# Mutating a nanobody against ssDNA binding protein

The target is ssDNA binding protein.

Target sequence: MSELKGLDAIRAYKKKMAEQAAEREERAKNADKPKPKYLRLGVDESVKVRFLQEMDTEARNYDPNRGVGVGVIEHQGLDDNFKFRANCTMDTEGRCWACEKARVAKKDSKDKGYNARKNYYINVLVDRGDGNEPEVYVLSRGLNSSFVADLMEETDEEGSITEKTYKLTRRGTGTDSTYSIREVKNDTTFDAVDFDKLEIFDIEGQVLRKIPYETDYENRVFSQEQFYTQRPGDWKRIFANDDDDTQSSSTSTQKTEDAATSIEVGW

Starting nanobody, with both chains numbered sequentially: EVQLVESGGGLVQPGRSLTLSCAASGSSIRGSIDGWYRQAPGKQRELVAAISRKTIEYADSVKGRFTISRDNAKNSIYLQMNSLRPEDTALYYCARSFPFFPGIIYWGQGTQVTVSS

Predicted structure:
Amino acid sequence: MSELKGLDAIRAYKKKMAEQAAEREERAKNADKPKPKYLRLGVDESVKVRFLQEMDTEARNYDPNRGVGVGVIEHQGLDDNFKFRANCTMDTEGRCWACEKARVAKKDSKDKGYNARKNYYINVLVDRGDGNEPEVYVLSRGLNSSFVADLMEETDEEGSITEKTYKLTRRGTGTDSTYSIREVKNDTTFDAVDFDKLEIFDIEGQVLRKIPYETDYENRVFSQEQFYTQRPGDWKRIFANDDDDTQSSSTSTQKTEDAATSIEVGW
Amino acid sequence: EVQLVESGGGLVQPGRSLTLSCAASGSSIRGSIDGWYRQAPGKQRELVAAISRKTIEYADSVKGRFTISRDNAKNSIYLQMNSLRPEDTALYYCARSFPFFPGIIYWGQGTQVTVSS
Repeated sequence: MSELKGLDAIRAYKKKMAEQAAEREERAKNADKPKPKYLRLGVDESVKVRFLQEMDTEARNYDPNRGVGVGVIEHQGLDDNFKFRANCTMDTEGRCWACEKARVAKKDSKDKGYNARKNYYINVLVDRGDGNEPEVYVLSRGLNSSFVADLMEETDEEGSITEKTYKLTRRGTGTDSTYSIREVKNDTTFDAVDFDKLEIFDIEGQVLRKIPYETDYENRVFSQEQFYTQRPGDWKRIFANDDDDTQSSSTSTQKTEDAATSIEVGW
Repeated sequence: EVQLVESGGGLVQPGRSLTLSCAASGSSIRGSIDGWYRQAPGKQRELVAAISRKTIEYADSVKGRFTISRDNAKNSIYLQMNSLRPEDTALYYCARSFPFFPGIIYWGQGTQVTVSS
């Protein structure tokens, strides 16, 4: 029997992702997990990395327990909320508050900042060359960036991106900043690492922020409008009548703060 | 923006052949899973054929008669349809998806294939 391929792979992948989303929501209710660490490089800084996820399920070294790097369509908050992002729900709910605001915004309005952005997230093991142990980070770049295109090309040409050491270098500043990769041949930097025992961050459960269009009272998740238009401190008060007063200043039921509160790297 | 444009549909007699083409833009073919779907009047859209980097799949009803292929350099997907039958009459759609972009399928607008005397 051949492996699951082609359209059956598409259908199986979509079903698996829906099941994983439900499982992530259950696990995220236990928000004791360490928050993800995001890789940030200074201008012209280089680090050695090992990717911990493949880009597609047909890659030579694909591990179903780790999955693939994750592309997402997401929106960024404005003003006081500029540090926070949430998934676009046009494809999953047929509507999205941020899309609606951006569509009707005048050309020069700051509300055009609600335009969707496509980002790519992947786990990497990083050695900074400073004598410390390598550490796992989440790397984020624009989905349409030359960096992601280079990873796709590497996967196509080499069959895998998880079996080699790469030198990752940031070039340029501001909006001209780019990341490049170059294979490091005969590298021994990660030889002592037991990759099978490494824990990676759960990007879909800890990095991506799924906020429903309308308030989800059963799961105690505020609406997209509340997320984008209320200050983060006010998010905690949406369900105040239902919460223990000893936790009034904490985000006791919010899953949207578990991931990516400092996700400014990669764009 | 990913866009898919189908062409090559038309009216043909039973037993004849037709080739559908799909020109993709806004994304490379790298890592994509591409397919052809069809929808006959009064029926649900159904898979006809799918192609990925390592795999080709066909619906049982077209196996042996249809061949899916793609040209990486032209970012194009093809469906060669031989021995056409009246039941192949449908609106044919090109589709593209990516494993790293779960839950998103990009669709073309469709091209009509009509098989009749």

All structures and binding outcomes here are computational predictions, and none has been measured.

1. What happens when F101H and G103N enter CDR3 of the starting nanobody, our template? Result: the mutant ranks far lower. In the template, binder Phe101 rests against target Gly71, Val72 and Leu143, while binder Gly103 has no stable partner. The mutant cannot be placed reliably on the target. Histidine may be too polar for that nonpolar patch, although losing a flexible glycine could also disturb the loop.

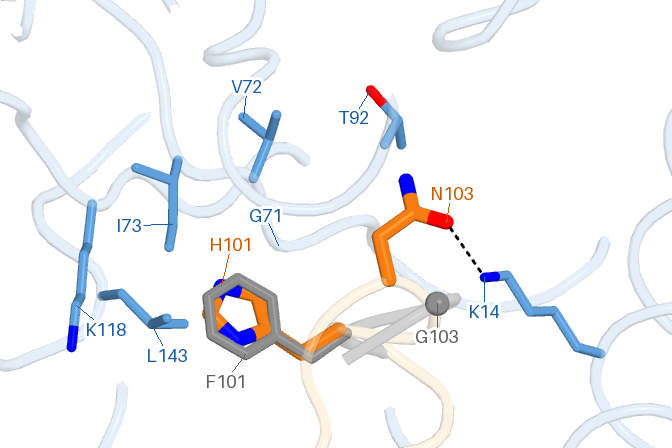
F101H and G103N near target Gly71, Val72 and Leu143, with old side chains gray, new ones orange and target residues blue. These views use one predicted model apiece and draw its polar contacts as dashes; the discussion ignores those that don't recur across predictions.

2. How does the template respond to K54Y in CDR2 and I104M in CDR3? Result: predicted binding is much weaker. Binder Lys54 lies against target Glu58 and shares hydrogen bonds with it, whereas binder Ile104 only grazes target Asp91. The mutant has no dependable pose. The closer involvement of Lys54 makes the bulky tyrosine the likelier cause, but the two effects are not separated.

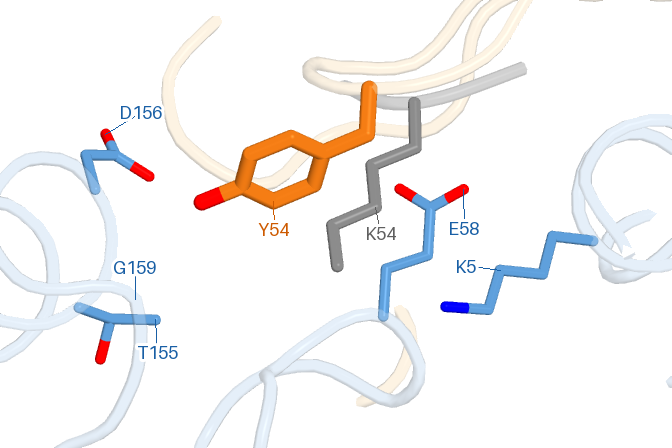
K54Y with target Lys5, Glu58, Thr155 and Asp156.

3. What do R53N in CDR2 and F100M in CDR3 do together? Result: the mutant is a far poorer predicted binder. Binder Arg53 forms a salt bridge with target Asp56 and a backbone hydrogen bond to Glu58. Binder Phe100 sits among target Tyr120, Leu143 and Met152. The mutant, whose placement is uncertain, gives up both a positive charge and an aromatic ring, and either loss could matter.

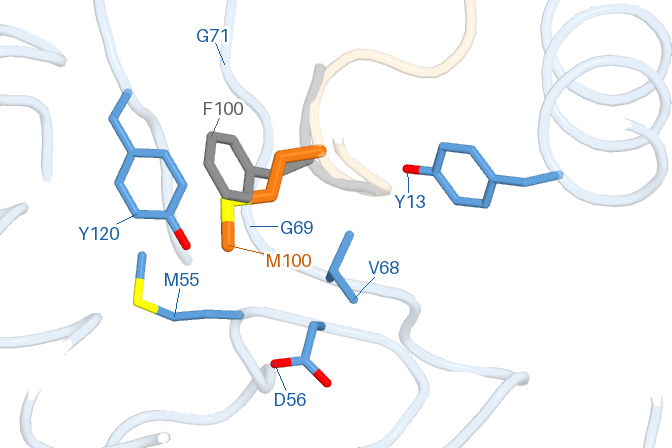
F100M laid onto the template's pose, near target Met55, Gly71 and Tyr120.

4. Where does the CDR3 pair S97M and F100V rank? Result: it ranks lower than the template. Binder Ser97 just brushes target Ile10, while binder Phe100 supplements its packing with a backbone-to-backbone hydrogen bond to target Gly71. No reliable complex emerges for the mutant. Valine is probably too short to replace the ring, though the larger side chain at 97 may contribute.

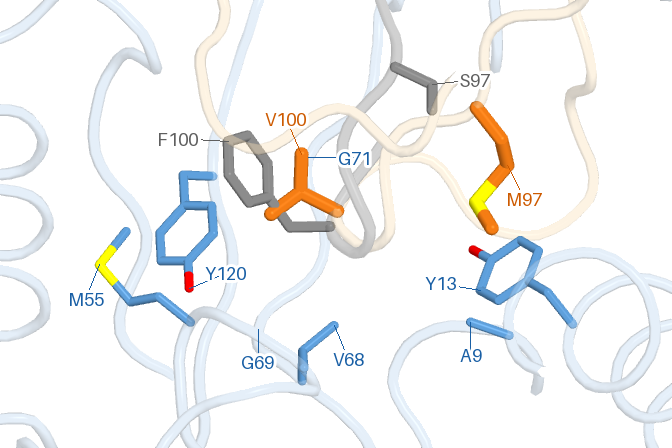
F100V and S97M with target Ala9, Tyr13, Gly71 and Tyr120.

5. What is the effect of T55K alone in CDR2? Result: predicted binding is weaker. Binder Thr55 hydrogen-bonds to target Glu58 and leans on target Lys5. A lysine here would replace a short polar group with a long chain and bring two positive charges close together. That is a plausible cost, but the mutant's position is too uncertain to confirm it.

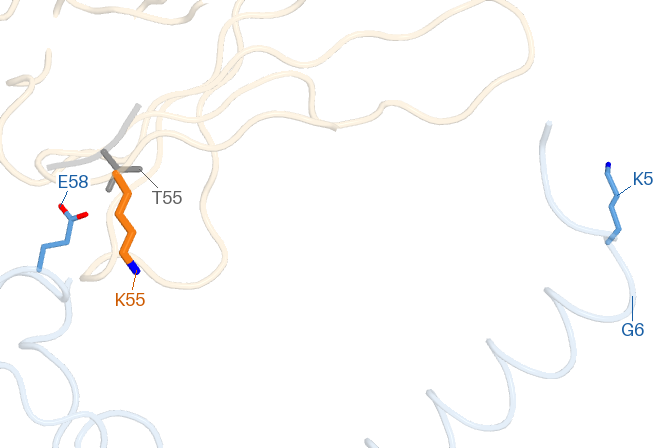
T55K beside target Lys5, Gly6 and Glu58.

6. How does E57A in CDR2 compare with the template? Result: it is a poorer predicted binder. Binder Glu57 makes only glancing contact with the target stretch from Lys5 to Asp8, and the mutant lacks a trustworthy pose. These light contacts do not explain the decline.

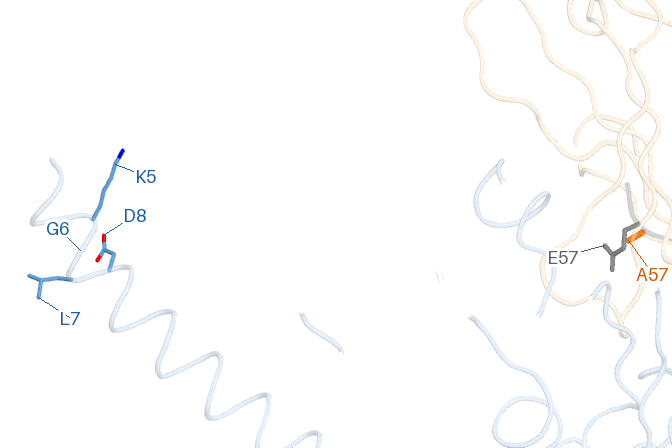
E57A alongside target Lys5, Gly6, Leu7 and Asp8.

7. What follows from the single CDR2 mutation R53H? Result: the mutant ranks far lower. Binder Arg53 reaches target Asp56 with its charge and also lies against Glu58, but with histidine the nanobody finds no convincing placement. Histidine is shorter and mostly neutral, which suggests that this acidic part of the target favors arginine's reach and charge.

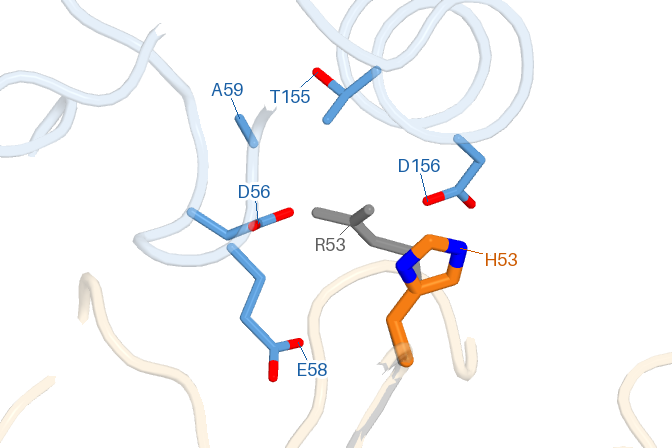
R53H laid onto the template's pose, with target Asp56, Glu58 and Asp156.

8. What about I33L in CDR1 combined with S52M in CDR2? Result: predicted binding is far weaker. Binder Ile33 touches target Gly6 and Ile10, and binder Ser52 hydrogen-bonds to target Glu58. The mutant's contacts cannot be assigned with confidence. Methionine is larger than serine and lacks its hydroxyl, so it may disrupt the bonding around Glu58, while leucine's different branching could alter the packing.

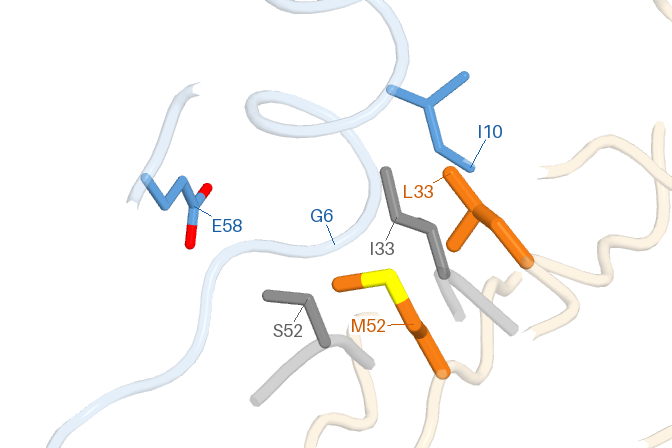
I33L and S52M with target Gly6, Ile10 and Glu58.

9. How do T55N in CDR2 and F98Y in CDR3 fare? Result: the mutant ranks higher and becomes the template. Binder Asn55 gives up threonine's packing against target Lys5, but keeps a hydrogen bond to target Glu58 and adds one from its backbone. Binder position 98 has no consistent contact before or after. The added bond is a reasonable explanation, though neither mutation is tested alone.

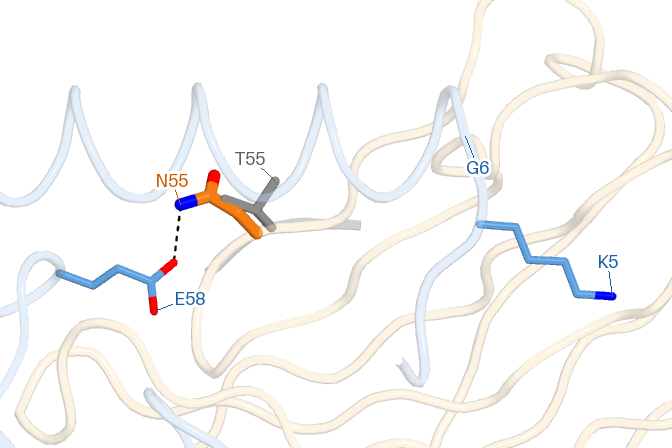
T55N beside target Lys5, Gly6 and Glu58.

10. What do R30E in CDR1 and R53H in CDR2 do to this template? Result: they make a much poorer predicted binder. Binder Arg30 rests on target Met152 and forms a salt bridge with Asp156, and binder Arg53 now bridges to both target Asp56 and Asp156. The mutant has no settled pose. Glutamate would be expected to repel these acids, but R53H was already very costly alone, so the share due to R30E is unknown.

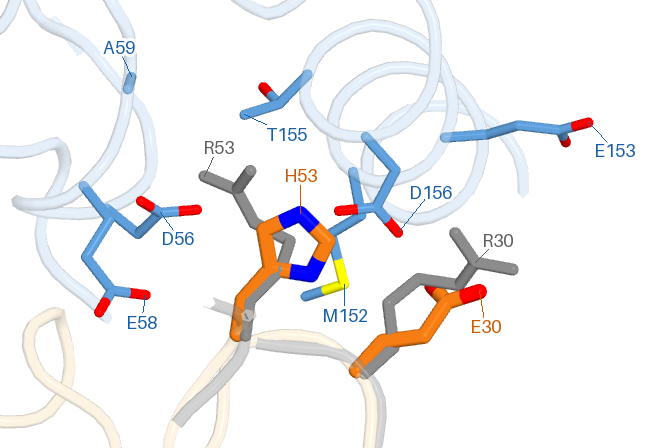
R53H and R30E laid onto the template's pose, near target Asp56, Met152 and Asp156.

11. Where does I29S in CDR1 with K54R in CDR2 land? Result: it ranks far lower. Binder Ile29 has no lasting contact with the target, while binder Lys54 still hydrogen-bonds with target Glu58. The mutant cannot be positioned reliably. Arginine preserves the charge, so its shape may fit poorly, or serine at 29 may change how CDR1 folds.

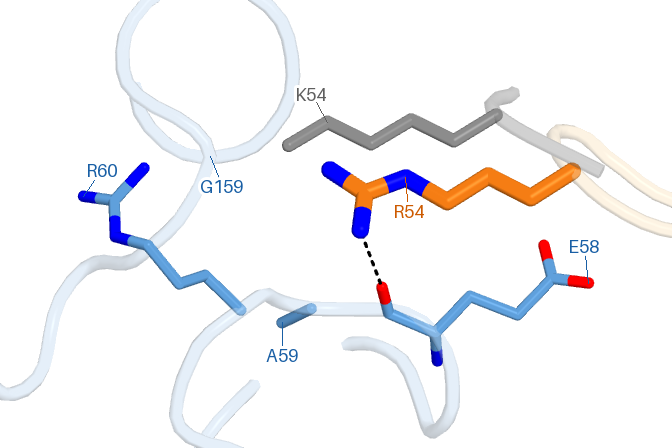
K54R with target Glu58, Ala59 and Arg60.

12. And if K54R is paired with F100T in CDR3? Result: predicted binding is again much weaker. In the template, binder Lys54 engages target Glu58, and binder Phe100 meets target Met152 and bonds to the backbone of Gly71. No clear binding mode is found for the mutant. Small, polar threonine seems a poor substitute for the ring, but K54R could be responsible too.

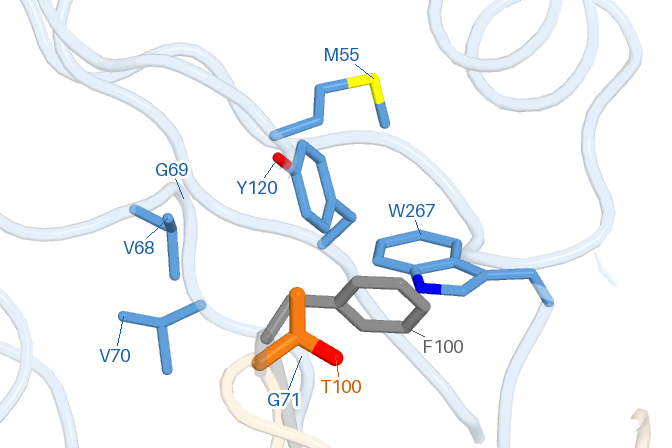
F100T among target Met55, Val70, Gly71 and Tyr120.

13. What comes of S52D in CDR2 together with F101S in CDR3? Result: this is a far poorer predicted binder. Binder Ser52 hydrogen-bonds to target Glu58, and binder Phe101 covers target Gly71, Val72, Ile73 and Leu143. Aspartate would set one acid against another, and serine would leave much of the nonpolar patch uncovered. Both are inferences, since the mutant's placement is unresolved.

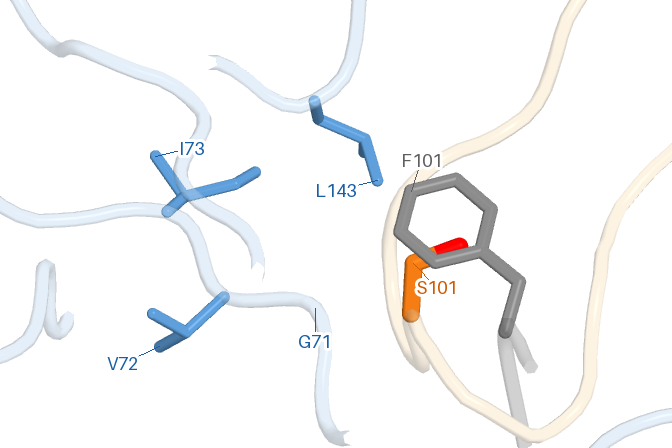
F101S with target Gly71, Val72, Ile73 and Leu143.

14. How does the template take G31I in CDR1 and F101M in CDR3? Result: predicted binding is stronger, and both mutations carry forward. Binder Gly31 had no regular partner, but in a shifted pose Ile31 nestles against target Met55, Asp56, Met152 and Thr155. Binder Met101 covers the same residues as the phenylalanine did. The new isoleucine packing may supply the gain while methionine preserves a hydrophobic contact, though their contributions are not isolated.

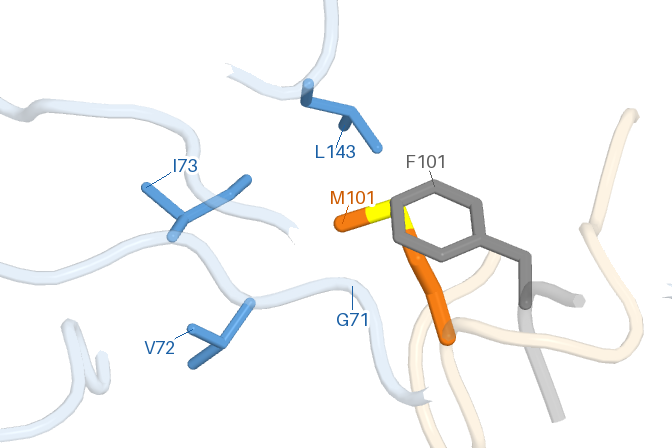
F101M with target Gly71, Val72, Ile73 and Leu143.

15. What does P99A in CDR3 change? Result: the mutant ranks far higher and takes over as the template. Binder Ala99 touches target Asp56 just as proline did, but the pose moves. Binder Arg30 gains packing against target Glu153 and a salt bridge with Glu157, and binder Ile31 reaches target Asp156. Binder Arg53 loses its salt bridge with target Asp56. Proline restricts the backbone, so removing it may let CDR3 relax and CDR1 settle against the target's acidic helix.

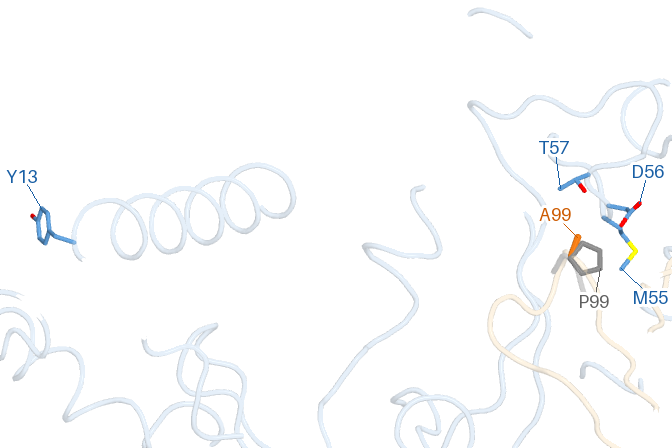
P99A near target Tyr13, Met55, Asp56 and Thr57.

16. What does F100L in CDR3 do on its own? Result: predicted binding is far weaker, so the template stays. Binder Leu100 keeps the backbone hydrogen bond with target Gly71 but loses the ring's packing against Met55, Tyr120, Leu143 and Met152. As the pose shifts, binder Arg30 loses its packing on target Glu153 and Asp156 and its bridge to Glu157. Binder Ile29 picks up target Leu143, and binder Arg53 regains target Asp56, without making up the difference. Hydrophobicity alone appears insufficient here, and the ring's size and flat shape probably matter.

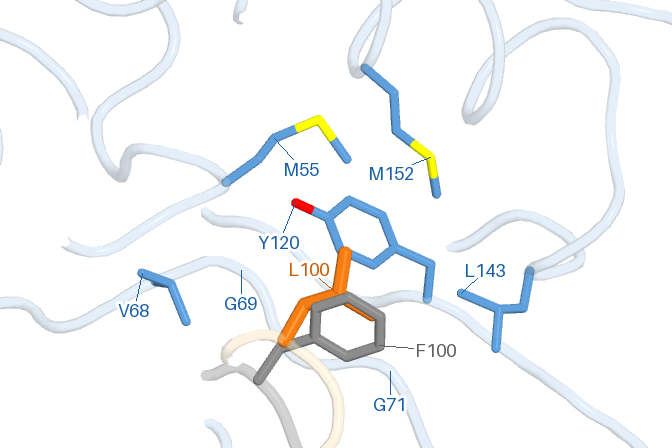
F100L with the template laid onto the mutant's pose, among target Met55, Tyr120, Leu143 and Met152.

The best design in the series is mutant 15, which carries G31I, T55N, F98Y, P99A and F101M. It ranks far higher than the starting nanobody, and its interface is predicted with confidence.

Final sequence: EVQLVESGGGLVQPGRSLTLSCAASGSSIRISIDGWYRQAPGKQRELVAAISRKNIEYADSVKGRFTISRDNAKNSIYLQMNSLRPEDTALYYCARSYAFMPGIIYWGQGTQVTVSS

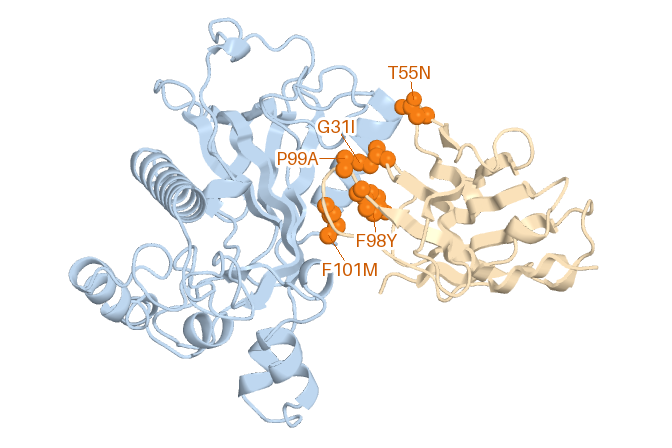
The whole final complex, with the target pale blue, the binder pale orange and side chains that differ from the start as orange spheres.

What does this target want from a binder? The predictions favor hydrophobic side chains at binder positions 31, 100 and 101. Phe100 fits among target Met55, Tyr120, Leu143 and Met152, and every mutant replacing it ranks lower. Position 101 accommodates phenylalanine or methionine against target Gly71, Ile73 and Leu143, while binder Ile31 extends the packing toward target Thr155 and Asp156. Alanine is preferred to proline at 99, apparently for the pose it allows. Binder Tyr98 and Ile104 add contacts with target Met152 and Asp91, respectively.

Around this core, the predictions favor positive charges and hydrogen-bond donors facing the target's acids. Binder Arg30 pairs with target Asp156 and Glu157, and binder Arg53 also pairs with Asp156. Binder Ser52, Lys54 and Asn55 all hydrogen-bond with target Glu58.

The clearest things to avoid, each tested alone, are histidine at binder position 53, lysine at 55, alanine at 57 and leucine at 100. With less certainty, because the mutations come in pairs, the predictions also disfavor an acid at 30 or 52, bulk at 52, replacing Lys54, and polar side chains at 101.